# Reading a nanobody interface on FtsN, one substitution at a time

The target is the cell division protein FtsN from Enterobacterales, in a stretch that may be a single domain of it.

Target sequence: MQPKPQETAKAKPAEKASSQRWMVQCGSFKGTDQAESVRAGLAFEGFESRITTGGGWNRVVIGPYKDRASADSTLKRLRSSGHSSCIPLSVGG

Starting nanobody, with residues numbered straight through from the first: QVQLQESGGGLVQAGGSLRLSCAVSGITFSESSFYWYRQAPGKQRELVAIIYSSGTAYYADSAKGRFTISRDNTKNTVYLQMDNLKPEDTAVYYCNAYRYDVRYWGQGTQVTVSS

The two are predicted to dock like this:
Amino acid sequence: MQPKPQETAKAKPAEKASSQRWMVQCGSFKGTDQAESVRAGLAFEGFESRITTGGGWNRVVIGPYKDRASADSTLKRLRSSGHSSCIPLSVGG
Amino acid sequence: QVQLQESGGGLVQAGGSLRLSCAVSGITFSESSFYWYRQAPGKQRELVAIIYSSGTAYYADSAKGRFTISRDNTKNTVYLQMDNLKPEDTAVYYCNAYRYDVRYWGQGTQVTVSS
Repeated sequence: MQPKPQETAKAKPAEKASSQRWMVQCGSFKGTDQAESVRAGLAFEGFESRITTGGGWNRVVIGPYKDRASADSTLKRLRSSGHSSCIPLSVGG
Repeated sequence: QVQLQESGGGLVQAGGSLRLSCAVSGITFSESSFYWYRQAPGKQRELVAIIYSSGTAYYADSAKGRFTISRDNTKNTVYLQMDNLKPEDTAVYYCNAYRYDVRYWGQGTQVTVSS
């Protein structure tokens, strides 16, 4: 019988892994018109996206996702819909 | 709160025209983006047209050349002009606003195109 509660060694650091987030980026454009055109195309295929701006760029992004598998599932659907240029991005890591 | 009220639907013969209106309140209209969706009996809801706050408009392939989305910031109203209507355009048409990652829906207006 092993009734003894095992002395858990001091827990190893497990931080940061649970804060990892994923996004899918479907383009980065200098012009807002280009980003809007891509966003509209995604909307007609049933993908909700946002445009984020920074450093003079307009990025079309979908997410967030809590893990890479969820982002990859979305990427597979995107490729099936003809959006093969989207890429996964890790955020917060 | 955000309210969207569609009007202008009805019965029309094929080849005819209708103009749908969507009166909007409870959001900053000039900074918002608006959408028209439709849902035919037994089918999934589909996006028909988009107008962004920039004024740029986009259309589903089934609507291109026949439908025109527009906005009037002085009346807080979004329009869908539908020309050369076909029986397959028969559906309930919904106005939609997108704000802060939330979508707000109107109650819909019925469009029926008879042959």

Every structure and every outcome below is computed by a structure prediction model, and none has been checked at the bench.

## 1. R103->V

R103 sits in CDR3, the third of the nanobody's binding loops. In the starting design, which is the first incumbent, it forms a salt bridge with the target's E48, a loop residue. The substitution puts valine there, a smaller side chain with no charge.

The variant is much less likely to bind, by the model, and the starting design stays the incumbent. The model finds no pose it trusts, so no new contacts can be read. A plausible reason is that valine is nonpolar and cannot answer the negative charge of E48.

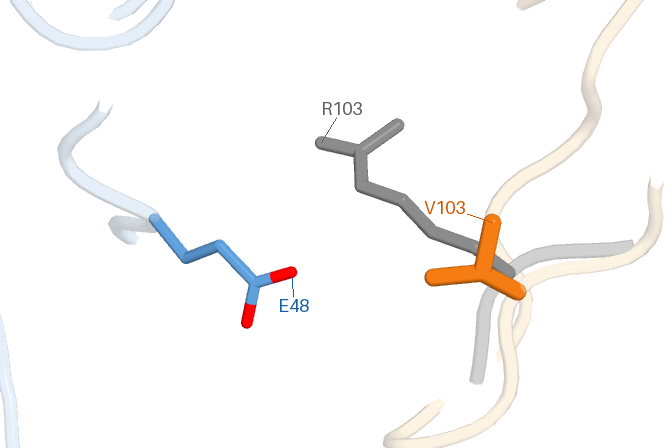
Close-up of R103->V laid onto the incumbent's pose, with the old side chain in gray, the new one in orange and the target's E48 in blue. Here and below, any dashes link polar atoms that lie close in one sampled model; the description keeps to bonds found in a majority of the models.

## 2. Y52->K

Y52 belongs to CDR2, the second binding loop. In the incumbent its side chain lies against the target's helix residues E36, R39 and A40, and it also hydrogen-bonds to the backbone of A40. Lysine replaces the aromatic ring with a flexible chain that ends in a positive charge.

By the model, this variant is much less likely to bind than the incumbent, which is kept. The predicted complex is too uncertain to show what K52 would touch. Lysine could in principle pair with E36, but it gives up the ring and brings a positive charge near R39, and that probably costs more.

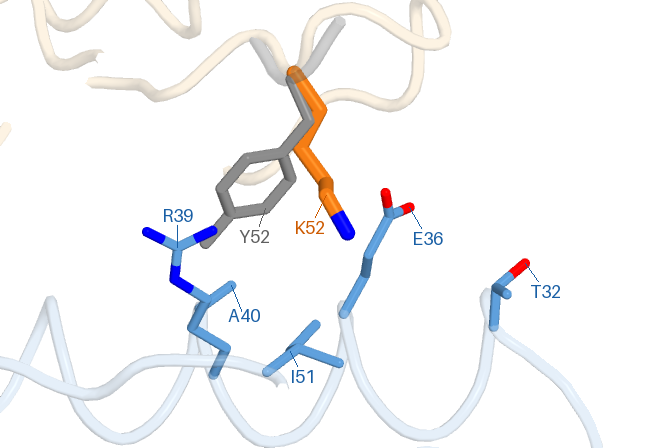
Close-up of Y52->K laid onto the incumbent's pose, with the target's T32, E36, R39, A40 and I51 drawn.

## 3. S54->Y

S54 is another CDR2 residue, small and polar, and in the incumbent it hydrogen-bonds to the target's E36. The substitution to tyrosine keeps a hydroxyl group but adds a large aromatic ring.

The model rates the variant less likely to bind, and the incumbent remains. It offers no dependable placement for Y54. Since tyrosine can still hydrogen-bond, the likelier problem is its size.

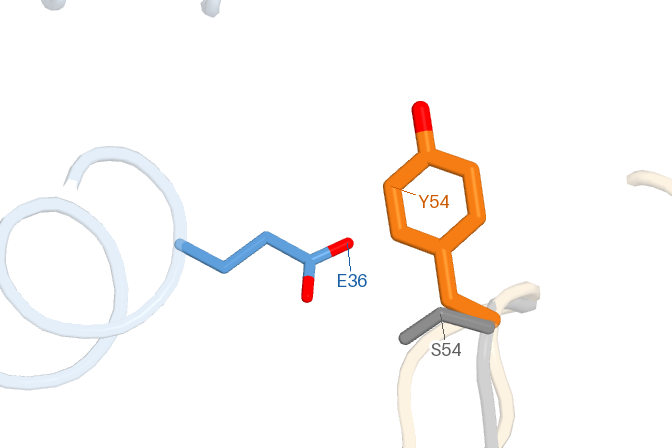
Close-up of S54->Y laid onto the incumbent's pose, with the target's E36 drawn.

## 4. I50->L and Y52->M

This variant carries two CDR2 substitutions. I50 rests on the target's A40 and F44, a greasy patch of helix, and leucine is a close relative of the same size. Y52 lies against E36, R39 and A40 and hydrogen-bonds to the backbone of A40; methionine is flexible and nonpolar, with no ring or hydroxyl.

Together they make a variant much less likely to bind, by the model, so neither is carried forward. No confident arrangement emerges, and the contacts of L50 and M52 stay unknown. The pair cannot be split from this result alone, though methionine's loss of the ring and the hydrogen bond is the larger chemical change.

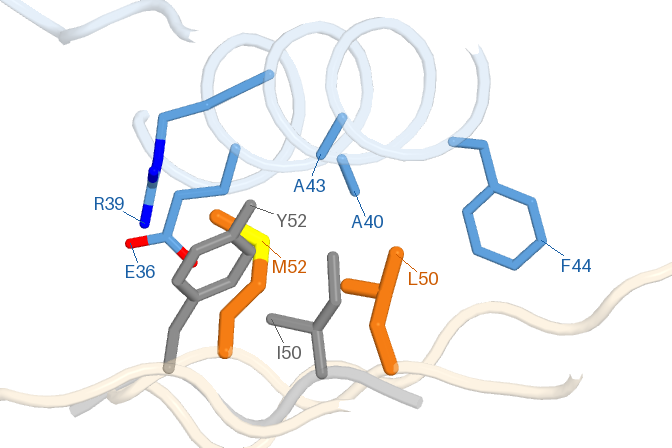
Close-up of I50->L and Y52->M, with the target's E36, R39, A40, A43 and F44 drawn.

## 5. Y58->S

Y58, also in CDR2, has a broad footprint on the target's helices. It packs against S37, A40 and F44 and hydrogen-bonds to the backbone of S37. Serine keeps a hydroxyl but loses the whole ring.

The prediction is that this variant is much less likely to bind, and the incumbent holds its place. The model no longer settles on one way of docking. Serine is probably too small to cover A40 and F44 as the ring does.

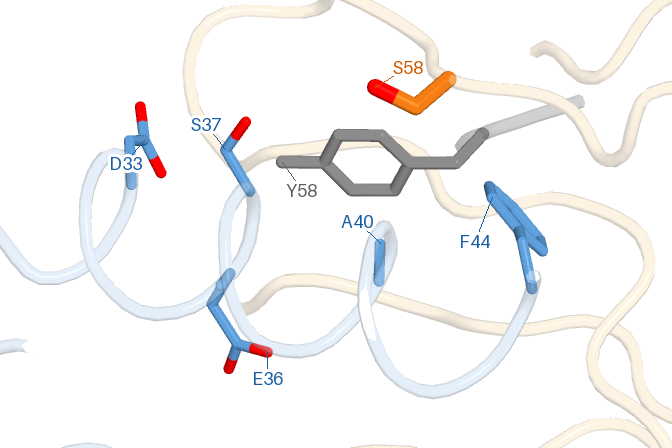
Close-up of Y58->S, with the target's D33, E36, S37, A40 and F44 drawn.

## 6. Y58->F and R103->H

Two loops change at once. In CDR2, Y58 packs on the target's S37, A40 and F44 and hydrogen-bonds to the backbone of S37; phenylalanine has the same ring without the hydroxyl. In CDR3, R103 makes the salt bridge with E48; histidine is smaller, still polar, and only sometimes charged.

By the model, the double variant is much more likely to bind than the starting design, and it becomes the new incumbent. F58 gives up the hydrogen bond but still packs on S37, A40 and F44, and now reaches E36 too. H103 swaps the salt bridge for a hydrogen bond to E48. Both sites keep their essential character, one aromatic and one polar, which may be why the pair is tolerated. The contacts do not show why the gain is so large, or which substitution brings it.

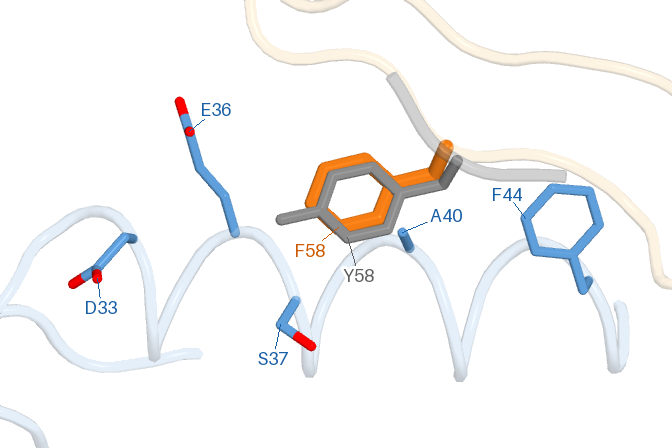
Close-up of Y58->F, with the target's D33, E36, S37, A40 and F44 drawn.

## 7. I50->W and Y59->L

Both substitutions are in CDR2. I50 packs on the target's A40 and F44, and tryptophan would put a far larger aromatic side chain there. Y59 only grazes F44, and leucine would trade its ring for a smaller, nonpolar chain.

This variant comes out much less likely to bind, by the model, and the incumbent is unchanged. Without a reliable pose, neither new side chain can be assigned a contact. Tryptophan's bulk against the small A40 is one possible cause, but the two changes are not separated.

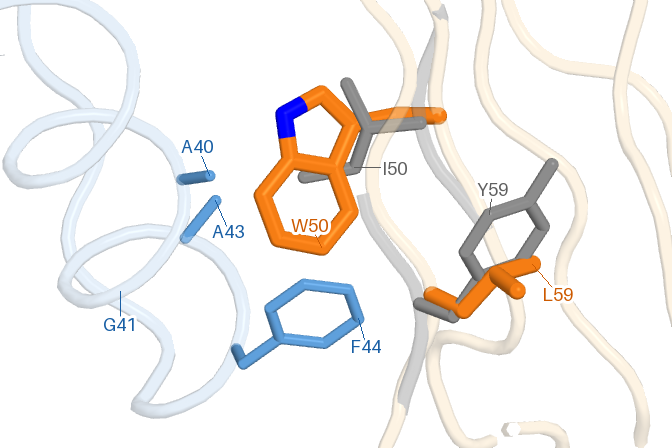
Close-up of I50->W and Y59->L laid onto the incumbent's pose, with the target's A40, G41, A43 and F44 drawn.

## 8. Y98->E

Y98 is in CDR3 and packs on the target's E48. Glutamate replaces its neutral aromatic ring with a negative charge, in a region where the target offers both the negative E48 and the positive R39.

The model judges the variant more likely to bind, and it takes over as the incumbent. E98 forms a salt bridge with R39. Nearby, the binder's D101 now packs on the target's R50, though it also sits close to E48, which carries the same negative charge. The new pairing of opposite charges is the likely source of the gain.

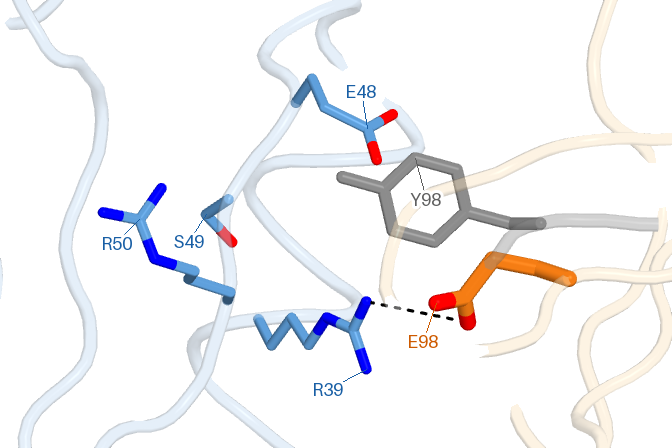
Close-up of Y98->E, with the target's R39, E48, S49 and R50 drawn.

## 9. Y52->H and D101->Q

In CDR2, Y52 still packs on the target's E36, R39 and A40 and hydrogen-bonds to the backbone of A40; histidine is a smaller, more polar ring. In CDR3, D101 packs on R50 but lies near the like-charged E48; glutamine removes that charge.

Compared with the incumbent, the variant is much less likely to bind, by the model, and it is dropped. The binder shifts on the target. H52 packs on and hydrogen-bonds to E36 but loses R39 and A40, while Q101 still packs on R50. Elsewhere in CDR2, S54 and T56 lose their hydrogen bonds to E36, and F58 no longer touches that residue. Histidine's smaller ring may be a poor stand-in for tyrosine, though the pairing leaves this open.

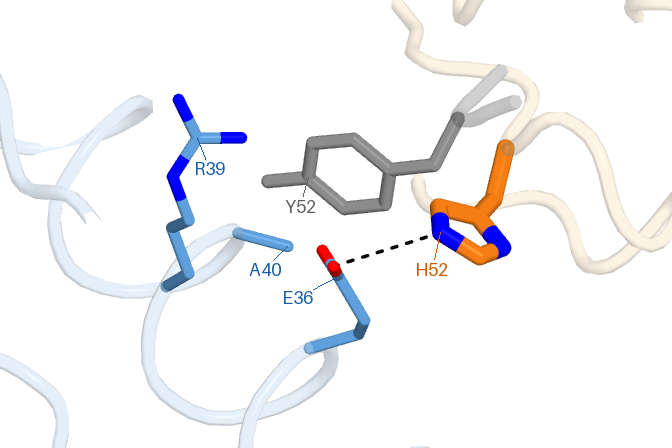
Close-up of Y52->H, with the target's E36, R39 and A40 drawn.

## 10. I50->L and D101->G

I50, in CDR2, packs on the target's A40 and F44, and leucine offers similar bulk in a slightly different shape. D101, in CDR3, packs on R50 while crowding the like-charged E48; glycine takes away the side chain altogether.

By the model, the variant is about as likely to bind as the incumbent, which is retained with I50 and D101 in place. L50 packs on A40 and F44 just as isoleucine does. G101 merely brushes E48, and the binder's E98 now lies near E48, like charge beside like charge. The similar size and greasiness of leucine probably explain the preserved contacts at position 50.

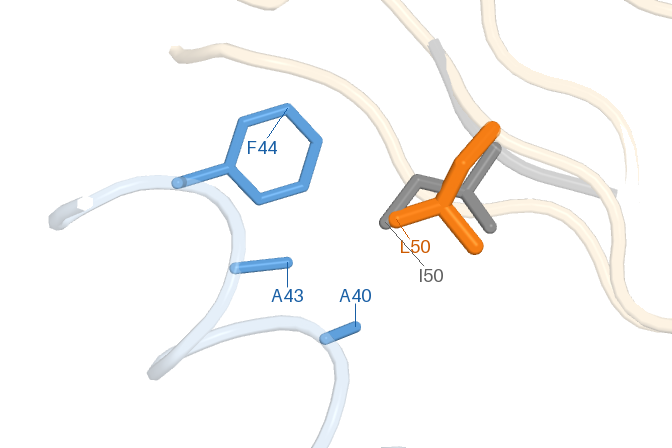
Close-up of I50->L, with the target's A40, A43 and F44 drawn.

## 11. I50->E and S54->H

Two CDR2 positions change again. I50 packs on the target's A40 and F44, and glutamate would set a negative charge on that nonpolar patch. S54 hydrogen-bonds to E36, and histidine is a larger polar group that could also hydrogen-bond.

The outcome is a variant much less likely to bind, by the model, and the incumbent stands. The predicted docking is not firm enough to describe either residue's surroundings. A charge facing A40 and F44 is an expected penalty, but the larger side chain at 54 may contribute as well.

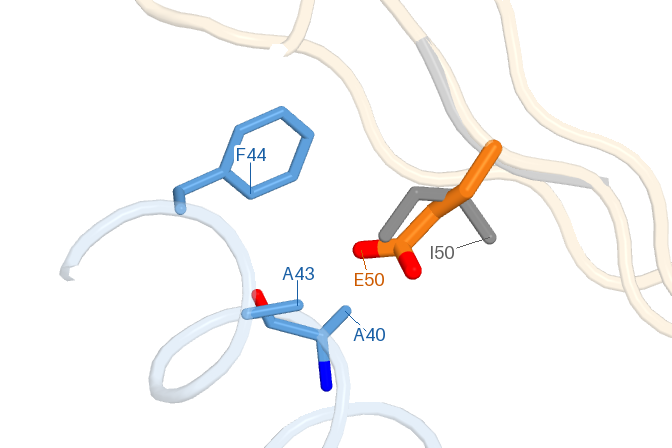
Close-up of I50->E laid onto the incumbent's pose, with the target's A40, A43 and F44 drawn.

## 12. F58->Q

F58, the CDR2 phenylalanine, packs on the target's E36, S37, A40 and F44. Glutamine is a polar, flexible side chain with no ring.

On its own, this substitution makes the nanobody much less likely to bind, by the model, so F58 is kept. The model cannot place the variant with confidence. The likely reason is that a polar chain is a poor match for the nonpolar surface of A40 and F44.

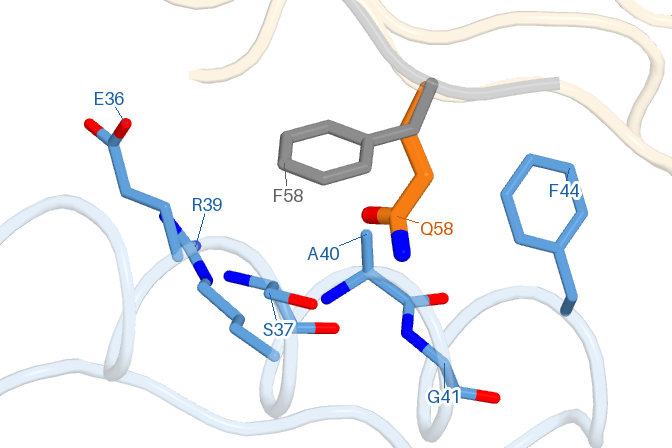
Close-up of F58->Q laid onto the incumbent's pose, with the target's E36, S37, R39, A40, G41 and F44 drawn.

## 13. S54->F and Y59->H

S54 holds its CDR2 hydrogen bond to the target's E36; phenylalanine is large and has no group to make one. Its CDR2 neighbor Y59 touches F44 only lightly, and histidine would be smaller and more polar.

The model makes this variant much less likely to bind, and the incumbent carries on. F54 only skims E36, with the hydrogen bond gone, while H59 touches F44 as lightly as tyrosine did. The lost hydrogen bond at 54 is the clearest change in contacts, though Y59->H cannot be ruled out as a contributor.

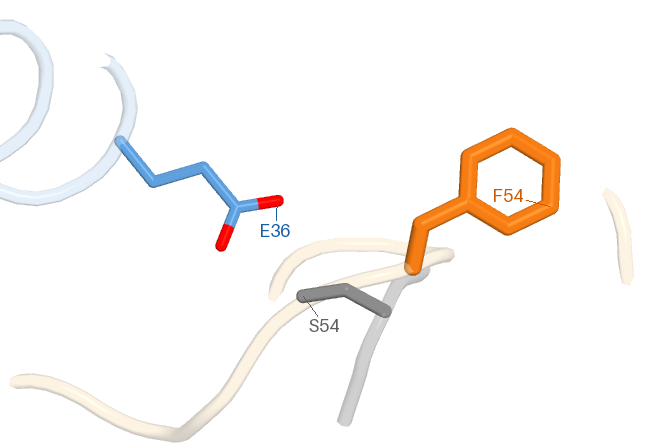
Close-up of S54->F, with the target's E36 drawn.

## 14. S33->N and D101->L

S33, in CDR1, has no steady contact with the target, and asparagine is a somewhat larger polar residue. D101, in CDR3, packs on R50 with its negative charge close to that of E48; leucine is uncharged and nonpolar.

By the model, the variant is more likely to bind, and it becomes the incumbent. N33 just reaches R39, while L101 packs on both E48 and R50. Removing a negative charge from beside E48 is a reasonable explanation, but the contribution of N33 is not isolated.

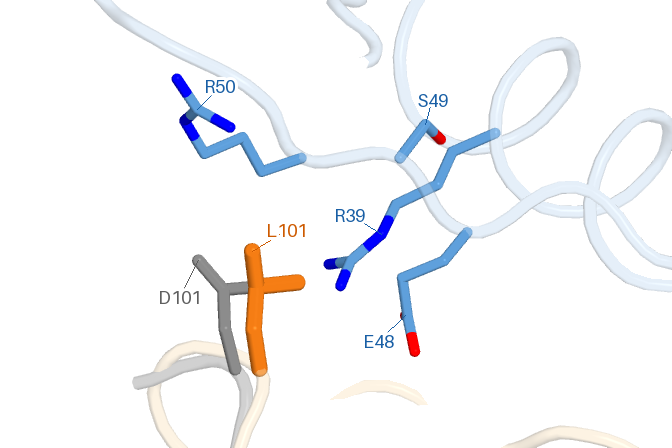
Close-up of D101->L, with the target's R39, E48, S49 and R50 drawn.

## 15. F58->E and Y59->F

In CDR2, F58 packs on the target's E36, S37, A40 and F44, and glutamate would bring a negative charge to that site. Next to it, Y59 lightly touches F44, and phenylalanine differs only by the missing hydroxyl.

Much less likely to bind is the model's verdict, and the incumbent keeps both residues. No trustworthy pose is available for comparison. Glutamate at 58 would lie near the negative E36 and lose the ring, which is probably the heavier cost, although the two substitutions were made together.

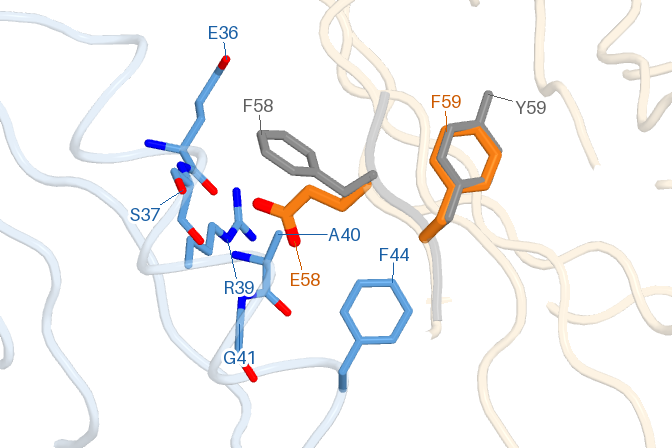
Close-up of F58->E and Y59->F laid onto the incumbent's pose, with the target's E36, S37, R39, A40, G41 and F44 drawn.

## 16. H103->T

H103, in CDR3, both hydrogen-bonds to and packs on the target's E48. Threonine is polar too, but smaller and without a ring.

The variant is less likely to bind, by the model, and H103 stays. T103 makes no steady contact with the target. Threonine could hydrogen-bond in principle, so its smaller size is the probable shortcoming.

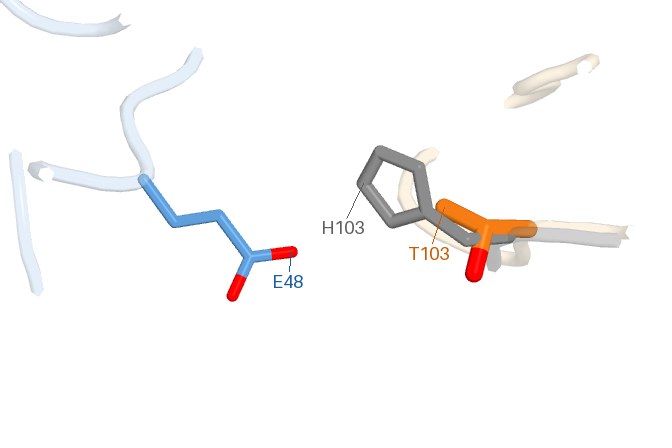
Close-up of H103->T, with the target's E48 drawn.

## 17. Y52->H and F58->N

Both substitutions fall on CDR2's aromatic residues. Y52 packs on the target's E36, R39 and A40 and hydrogen-bonds to the backbone of A40, and histidine is a smaller polar ring. F58 packs on E36, S37, A40 and F44, and asparagine is short and polar.

The model considers the variant much less likely to bind, and the incumbent is not replaced. It gives no clear picture of the new contacts. Losing nonpolar aromatic surface at both positions is the likely reason, with the shares of each unknown.

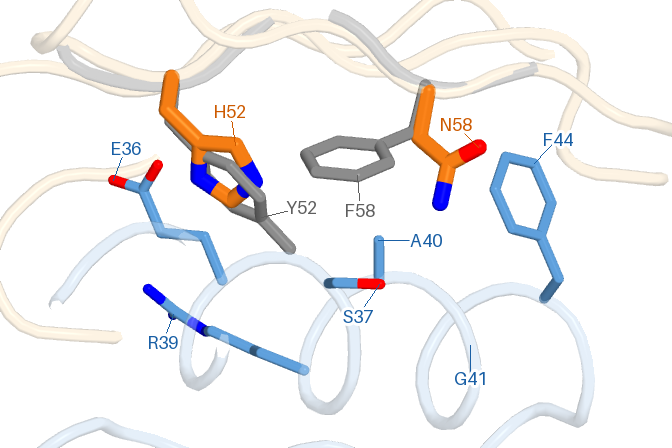
Close-up of Y52->H and F58->N laid onto the incumbent's pose, with the target's E36, S37, R39, A40, G41 and F44 drawn.

## The final design

The best design overall is the variant from section 14. It differs from the start by S33->N, Y58->F, Y98->E, D101->L and R103->H, and the model makes it much more likely to bind than the starting nanobody.

Final nanobody: QVQLQESGGGLVQAGGSLRLSCAVSGITFSESNFYWYRQAPGKQRELVAIIYSSGTAFYADSAKGRFTISRDNTKNTVYLQMDNLKPEDTAVYYCNAERYLVHYWGQGTQVTVSS

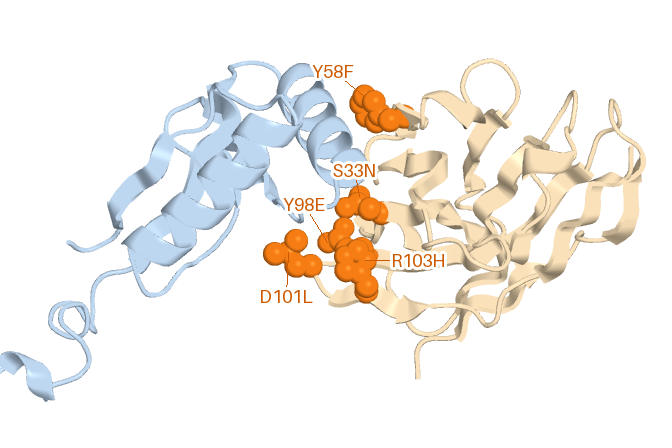
The whole final complex, with the target in pale blue, the binder in pale orange and the side chains that differ from the start as orange spheres.

## What this target wants from a binder

The predictions favor a CDR2 that lays nonpolar and aromatic side chains on the target's helices, and a CDR3 that answers the charges beside them.

Position 58 gives the firmest lesson. It calls for a large aromatic side chain over A40 and F44. Serine and glutamine each fail there alone, and glutamate and asparagine fail in pairs. Phenylalanine serves well, though it arrived together with R103->H. At position 52, tyrosine is the safe choice: lysine fails alone, and methionine and histidine appear only in pairs that fail.

Position 50 suits a medium-sized nonpolar residue. Isoleucine works, and leucine keeps the same contacts in one pair that holds level. Tryptophan and glutamate appear only in failing pairs, so the case against them is suggestive. Position 54 favors a small residue that can hydrogen-bond to E36. Tyrosine is worse there alone, and the pairs with phenylalanine or histidine fare worse still.

In CDR3, position 103 needs a polar side chain able to reach E48. Arginine and histidine both do so, while valine and threonine each lose ground. At position 98, glutamate suits R39, and that gain is isolated. At position 101, leucine avoids placing a negative charge beside E48, but its benefit was seen only alongside S33->N.

The things to avoid, then, are polar or charged groups facing A40 and F44, bulk at position 54, and negative charge near E48 unless, like E98, it finds a positive partner. Position 59 remains an open question, because it changed only in company. L47 and A60 also touch the F44 region, and T56 hydrogen-bonds to E36, but none of the three was varied, so their importance is untested.